The target is the divalent-cation tolerance protein CutA.

Target sequence: MAEILTVLTTTGSQEEAQTLAAGAIERRVAACAQISGPVTSVYRWEGTVQTDAEWQVLFKTSGQRYEALETYLREAHSYDVPEIVATEVVRGSADYLRWVAEETRPAQPS

Starting nanobody, numbered sequentially along the chain: QVQLQESGGGLVQAGGSLRLSCAASGRTDSIYTMGWFRQAPGKEREFVATISWRKGITYYTDSVKGRFTISRDNAKNTVYLQMNSLKPDDTAVYYCAASGNPFGFAYREDKYDYWGQGTQVTVSS

Here is the predicted structure of the unmutated complex.
Amino acid sequence: MAEILTVLTTTGSQEEAQTLAAGAIERRVAACAQISGPVTSVYRWEGTVQTDAEWQVLFKTSGQRYEALETYLREAHSYDVPEIVATEVVRGSADYLRWVAEETRPAQPS
Amino acid sequence: QVQLQESGGGLVQAGGSLRLSCAASGRTDSIYTMGWFRQAPGKEREFVATISWRKGITYYTDSVKGRFTISRDNAKNTVYLQMNSLKPDDTAVYYCAASGNPFGFAYREDKYDYWGQGTQVTVSS
Repeated sequence: MAEILTVLTTTGSQEEAQTLAAGAIERRVAACAQISGPVTSVYRWEGTVQTDAEWQVLFKTSGQRYEALETYLREAHSYDVPEIVATEVVRGSADYLRWVAEETRPAQPS
Repeated sequence: QVQLQESGGGLVQAGGSLRLSCAASGRTDSIYTMGWFRQAPGKEREFVATISWRKGITYYTDSVKGRFTISRDNAKNTVYLQMNSLKPDDTAVYYCAASGNPFGFAYREDKYDYWGQGTQVTVSS
């Protein structure tokens, strides 16, 4: 069974979340992207606690395509330092995991 | 410790064009995002356009898409807003803004740390 990952990023608007999600699917660097939000992000930057409303995008992809997904996100994301964090899927339904692997195969030239 | 100075505002007839400029000075190496906001009389200040300083990625509010273009000149530490096909509804004070937060969201006004004084744009019908 191919390695399957969930990859999380956050954006400052629902519009950007939708754009990143659609672009990832179109490029076959993710099989699925789920958008949720708004969430409240709390973090410290230069000594000051920040509070932001953000939208989460959860991608399902294969280990083979992770680097391509990260590269796409780093280039397309509006943040200079975007959150891009992967978690390994240790178990899942076989049909779903197979579908994720199939939808993230690199596009083949004809 | 970033100073922003807008220029290029004025009076123009509907359908006309203006180009706004915003020169940044001071600690410009700490800037990650620059943008334009506007405030019409009696209304809340609203986002117009933003550009990532290093990536050149741009975003626009829907009402200006296709008419306004944000760009930057790295050598001059300057951002521009080219405004074409101007409408009376574009009348507002236009503010340049900059953000020094690399994790922050570029569309929201509360994420911008530095602000210019504003320049008036008036579009006559």

All structures and outcomes here come from computational prediction rather than laboratory measurement.

The first variant makes Ser52→Ala/Lys55→Thr in the binder's CDR2. Ser52 only grazes target Ser78, whereas Lys55 hydrogen-bonds to the backbone of target Arg74, His77 and Tyr79. The pair is predicted to diminish binding relative to the starting design. No reliable bound arrangement emerges, plausibly because threonine is too short to reach the carbonyls that lysine's amino group engages.

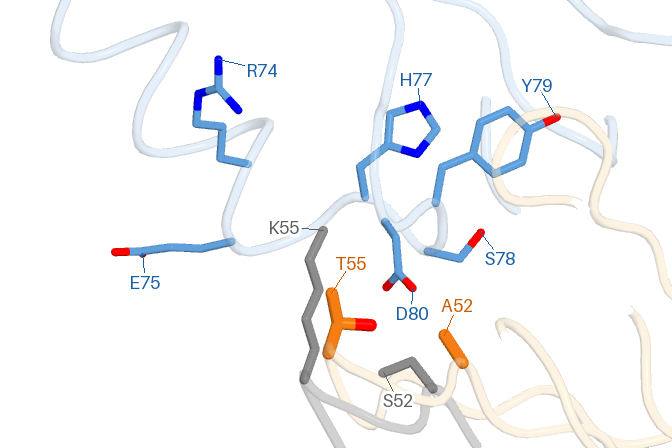
Lys55→Thr/Ser52→Ala beside target Arg74, His77, Ser78 and Tyr79, with old side chains gray, new ones orange and target residues blue. Only one of the repeated predictions is pictured each time, with dashes for its possible hydrogen bonds; the discussion ignores those that don't recur across predictions.

Tyr32→Asn/Lys55→Ser changes the same lysine together with a CDR1 tyrosine that rests against target Asp80. Predicted affinity falls below that of the starting design, and the binder cannot be placed with confidence. Both replacements can form hydrogen bonds, but their shorter side chains may leave the original partners out of reach.

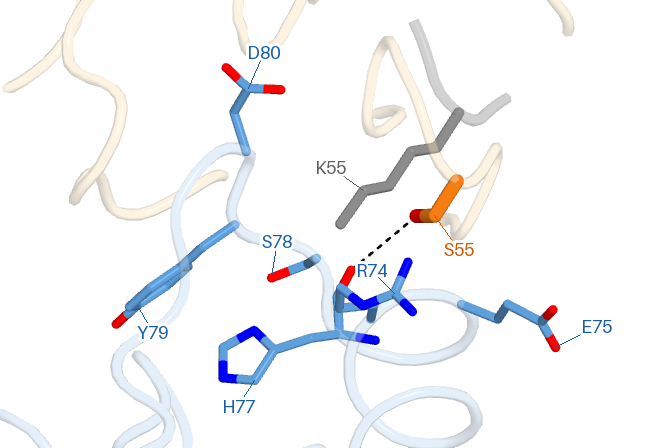
Lys55→Ser near target Arg74, His77 and Tyr79.

In Ile57→Asp/Asn101→Met, the original isoleucine contacts target Ala76, while the CDR3 asparagine hydrogen-bonds to target Tyr43 and lies against Trp45. The variant is predicted to be deleterious. Its contacts are uncertain, but aspartate would bring charge to a nonpolar contact, and methionine lacks asparagine's hydrogen-bonding amide.

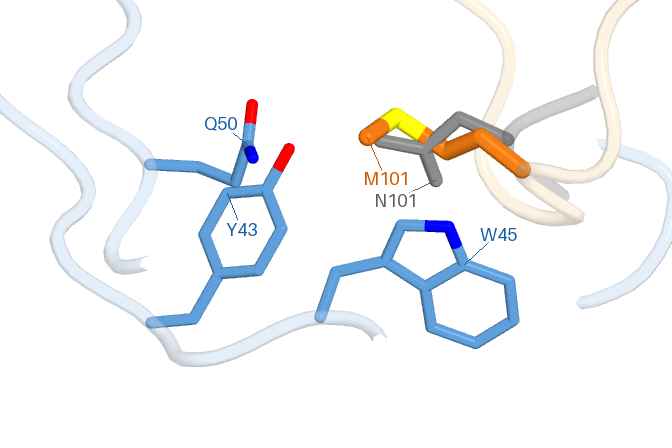
Asn101→Met with target Tyr43, Trp45 and Gln50.

Ile57→Val/Pro102→Tyr alters the contact with target Ala76 and replaces a proline that nestles against target Trp45 and Val81, its backbone hydrogen-bonded to those of Asp80 and Val81. The combination is predicted to be damaging and yields no dependable complex. Tyrosine may fit poorly in the proline's space or relax the loop shape that aligns the backbones.

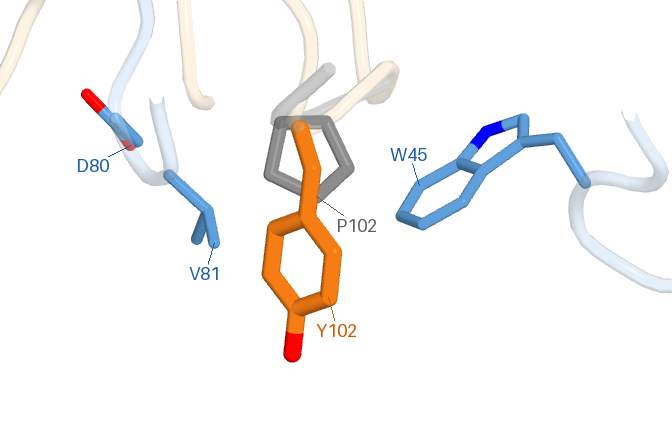
Pro102→Tyr beside target Trp45, Asp80 and Val81.

Gly100→Ile/Asn101→Val replaces a glycine that brushes target Trp45 and the asparagine bonded to target Tyr43. Predicted affinity falls, with the binding geometry left unresolved. Adjacent β-branched residues could strain the loop, and valine's side chain cannot supply the hydrogen bond.

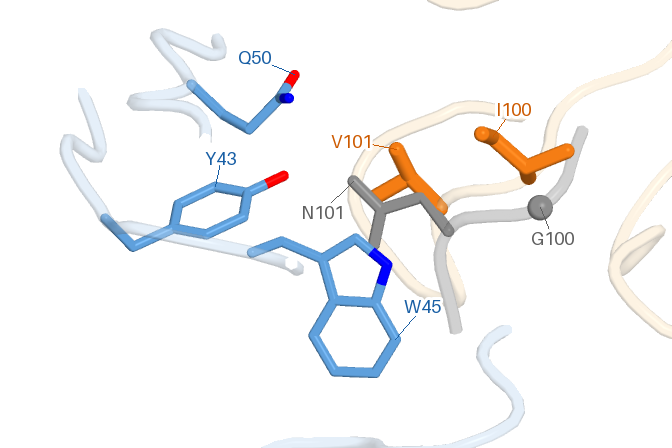
Gly100→Ile/Asn101→Val near target Tyr43, Trp45 and Gln50.

Ile57→Val/Asn101→Gly shortens the side chain on target Ala76 and removes the one on target Tyr43 and Trp45. This is predicted to diminish binding, and no trustworthy placement results. Loss of the amide is a reasonable explanation, although valine is never tested alone and may contribute.

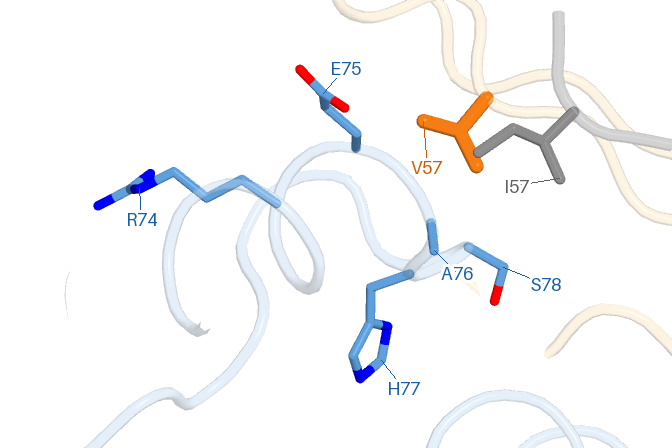
Ile57→Val alongside target Ala76, His77 and Ser78.

Ser52→Arg/Lys55→Arg puts arginine both at the light contact with target Ser78 and at the site bonded to the backbone of target Arg74, His77 and Tyr79. The pair is predicted to be deleterious, leaving the interface undefined. Keeping a positive charge is not enough here: the broad guanidinium group may suit the lysine's site poorly, or binder Arg52 may crowd it.

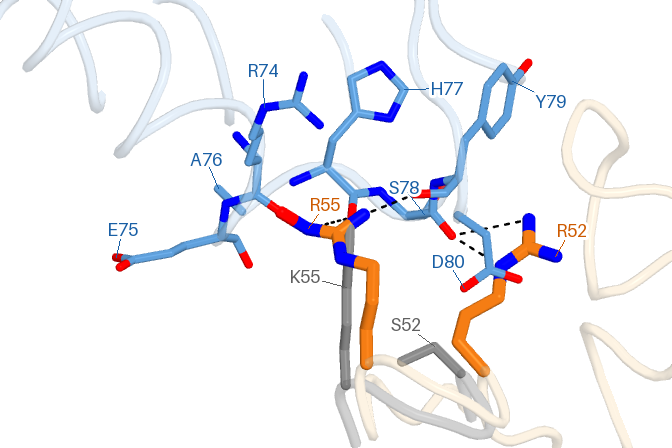
Ser52→Arg/Lys55→Arg with the target stretch from Arg74 to Asp80.

Phe105→Leu/Tyr107→Leu exchanges CDR3 aromatics that lie against target Tyr79 and Ser13, respectively. The change is predicted to be neutral, and the starting design remains the best design so far. Leu105 still contacts target Tyr79, while Leu107 only skims target Gly12, and binder Asp62 no longer sits near the like charge of target Glu15. Neither ring appears essential.

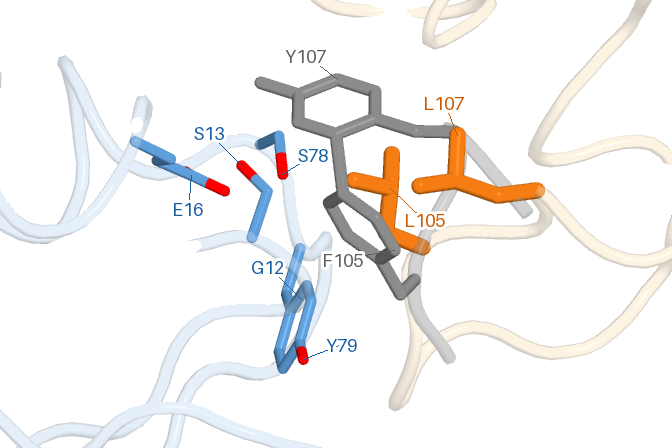
Phe105→Leu/Tyr107→Leu near target Gly12, Ser13 and Tyr79.

Asn101→Ile/Lys111→His changes the asparagine at target Tyr43 and Trp45, plus a lysine that leans on target Asp52 and forms a salt bridge with it. Predicted affinity falls, and the new contacts cannot be assigned. Isoleucine has no polar group and histidine is mostly uncharged at neutral pH, so both polar interactions are probably lost.

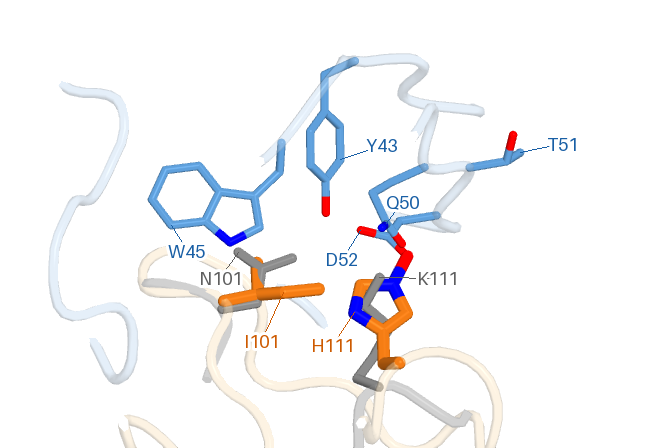
Asn101→Ile/Lys111→His with target Tyr43, Trp45 and Asp52.

Gly104→Phe/Tyr107→Arg replaces a glycine in marginal contact with target Tyr43 and Tyr79, along with the tyrosine on target Ser13. The variant is predicted to boost binding and becomes the best design so far. Phe104 lies against target Asp52, Glu54 and Tyr79, and Arg107 hydrogen-bonds to target Ser13. Binder Phe103 loses contact with target Tyr43, while target Glu15 loses both its salt bridge to binder Lys65 and its proximity to binder Asp62. Filling the space beside position 104 may outweigh the lost contacts, though the new hydrogen bond could also help.

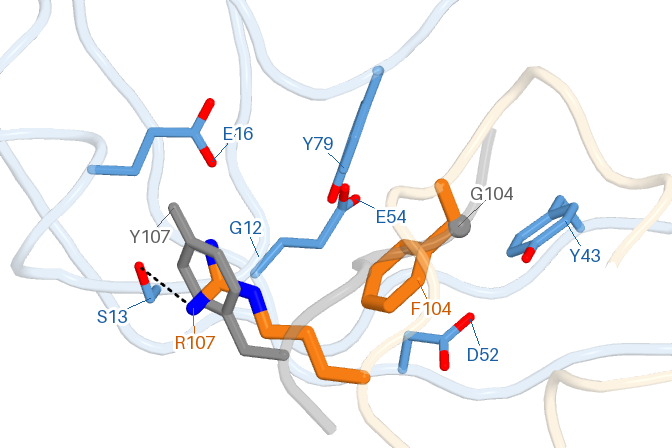
Gly104→Phe/Tyr107→Arg among target Ser13, Asp52, Glu54 and Tyr79.

On this new background, Pro102→Phe/Phe105→Met changes the proline at target Trp45, Asp80 and Val81 and the ring now touching target Ser78 and Tyr79. The pair is predicted to be severely damaging, with no credible bound arrangement. Because position 105 accepted leucine earlier, and both variants with an aromatic residue at 102 fare badly, replacing the proline is the likelier cause.

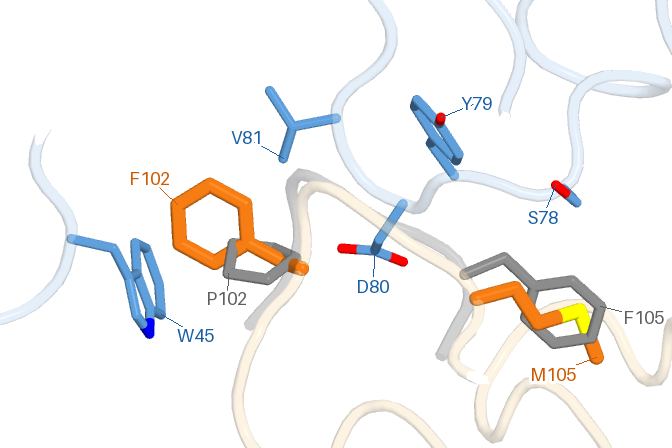
Pro102→Phe/Phe105→Met beside target Trp45, Tyr79 and Val81.

Tyr32→Gly/Lys55→Ile removes the ring on target Asp80 and substitutes the lysine bonded to the backbone of target Arg74, His77 and Tyr79. Predicted affinity falls sharply, and the binder's position becomes uncertain. Isoleucine's side chain cannot donate hydrogen bonds, and glycine probably leaves a gap beside target Asp80.

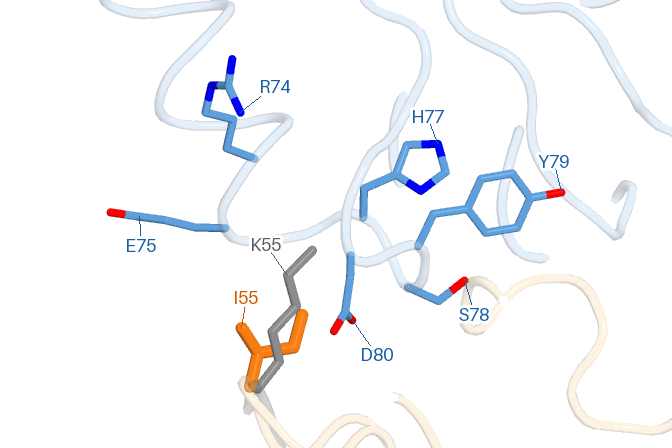
Lys55→Ile, overlaid on the earlier design's pose, near target Arg74, His77 and Tyr79.

Phe104→Arg/Asp110→Glu exchanges the ring against target Asp52, Glu54 and Tyr79, and an aspartate with no persistent target contact. The variant is predicted to be strongly beneficial, and both substitutions are carried forward. Arg104 forms salt bridges with target Asp52 and Glu54 while resting against Tyr43 and Tyr79. Binder Lys111 also gains a hydrogen bond to the backbone of target Thr51. Arginine probably suits this site because it both fills the space and complements the acidic residues, although an indirect effect of Glu110 is possible.

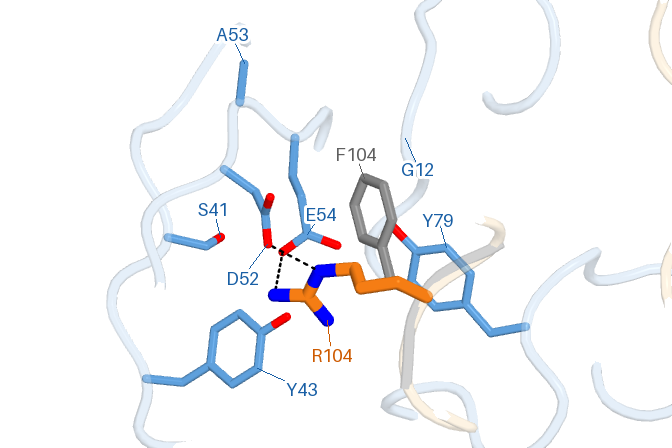
Phe104→Arg among target Tyr43, Asp52, Glu54 and Tyr79.

Arg54→Asn/Arg104→Phe replaces a CDR2 arginine that grazes target Asp80 and the CDR3 arginine paired with target Asp52 and Glu54. The combination is predicted to diminish binding. Asn54 gains a hydrogen bond to target Asp80, and Phe104 touches the same target residues as arginine did, but the salt bridges at 104 disappear, as does the bond from binder Lys111 to target Thr51. With binder Glu110 still present, this supports the inference that charge at 104 matters.

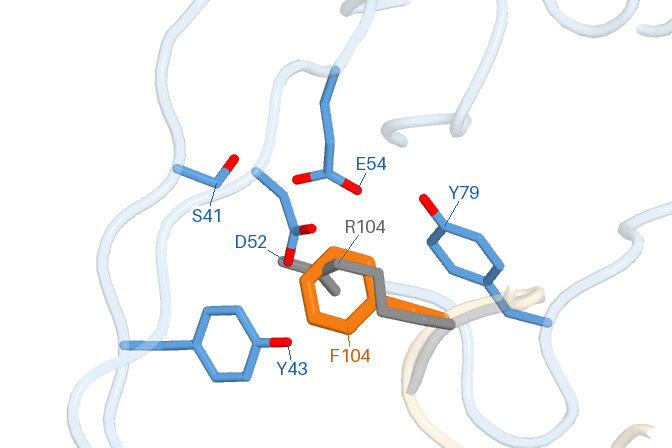
Arg104→Phe with target Tyr43, Asp52, Glu54 and Tyr79.

Arg104→Gly/Phe105→Tyr changes the same salt-bridging arginine and adds a hydroxyl to the ring on target Ser78 and Tyr79. Predicted affinity falls steeply. Gly104 scarcely reaches target Tyr79, and Tyr105 retains only the Tyr79 contact. Elsewhere, binder Tyr59 meets target Glu15 and Glu16, and binder Lys65 regains its salt bridge with Glu15. These gains apparently cannot offset losing both charge and bulk at 104, though the added hydroxyl may share responsibility.

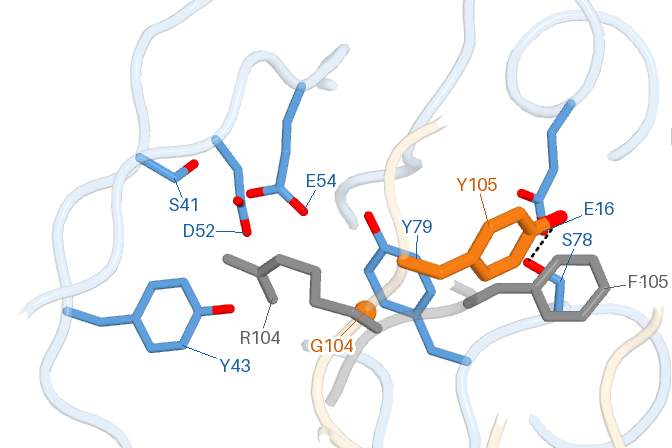
Arg104→Gly/Phe105→Tyr near target Asp52, Glu54, Ser78 and Tyr79.

Ile57→Phe/Ala106→Pro replaces an isoleucine that contacts target Ser78 in the best design so far and an alanine without a stable target partner. The pair is predicted to be advantageous and is kept. Phe57 spreads across target Ala76, His77 and Ser78, while Pro106 makes no lasting target contact. The ring may cover this surface more fully, and proline may stiffen CDR3, but their effects are not separated.

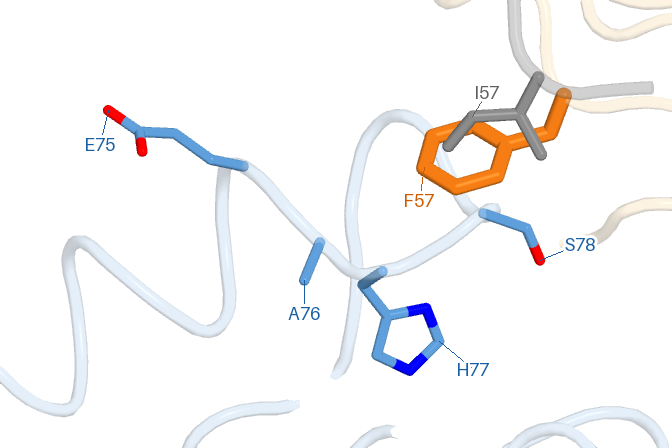
Ile57→Phe alongside target Ala76, His77 and Ser78.

The best design overall carries Ile57→Phe/Gly104→Arg/Ala106→Pro/Tyr107→Arg/Asp110→Glu. It has a confidently modelled interface and is predicted to bind far better than the starting nanobody.

Final sequence: QVQLQESGGGLVQAGGSLRLSCAASGRTDSIYTMGWFRQAPGKEREFVATISWRKGFTYYTDSVKGRFTISRDNAKNTVYLQMNSLKPDDTAVYYCAASGNPFRFPRREEKYDYWGQGTQVTVSS

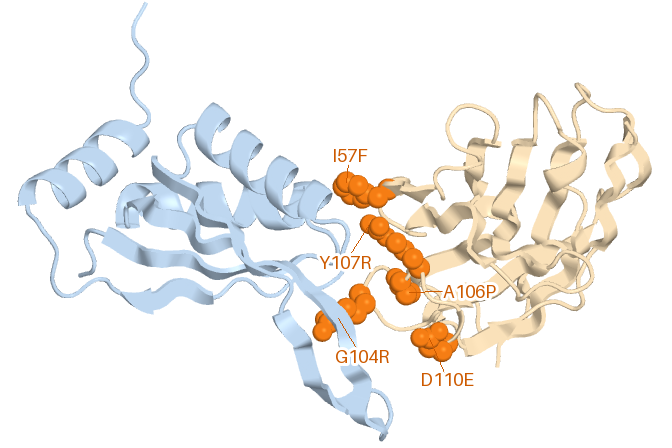
The final complex, with the target pale blue, the binder pale orange and side chains that differ from the start as orange spheres.

Against CutA, the predictions favor a long, positively charged side chain at binder position 104, where arginine pairs with target Asp52 and Glu54 and lies against Tyr43 and Tyr79. Phenylalanine appears intermediate there and glycine poorest. The rest of the favored CDR3 surface comprises the Asn101 amide at target Tyr43, Pro102 and Phe103 against target Trp45 and Val81, a hydrophobic residue at 105 against target Tyr79, and Lys111 at target Gln50, Thr51 and Asp52. Outside CDR3, they favor Lys55 bonding to the target backbone, Tyr32 against target Asp80, and Phe57, introduced with Pro106, over target Ala76 to Ser78. Framework contacts with target Glu15 and Glu16 appear dispensable.

Because every substitution is tested in a pair, these single-position preferences remain inferences. Within that limit, the predictions argue against replacing binder Lys55, removing the amide at 101, exchanging Pro102 for an aromatic residue, or giving up the charge and reach of Arg104.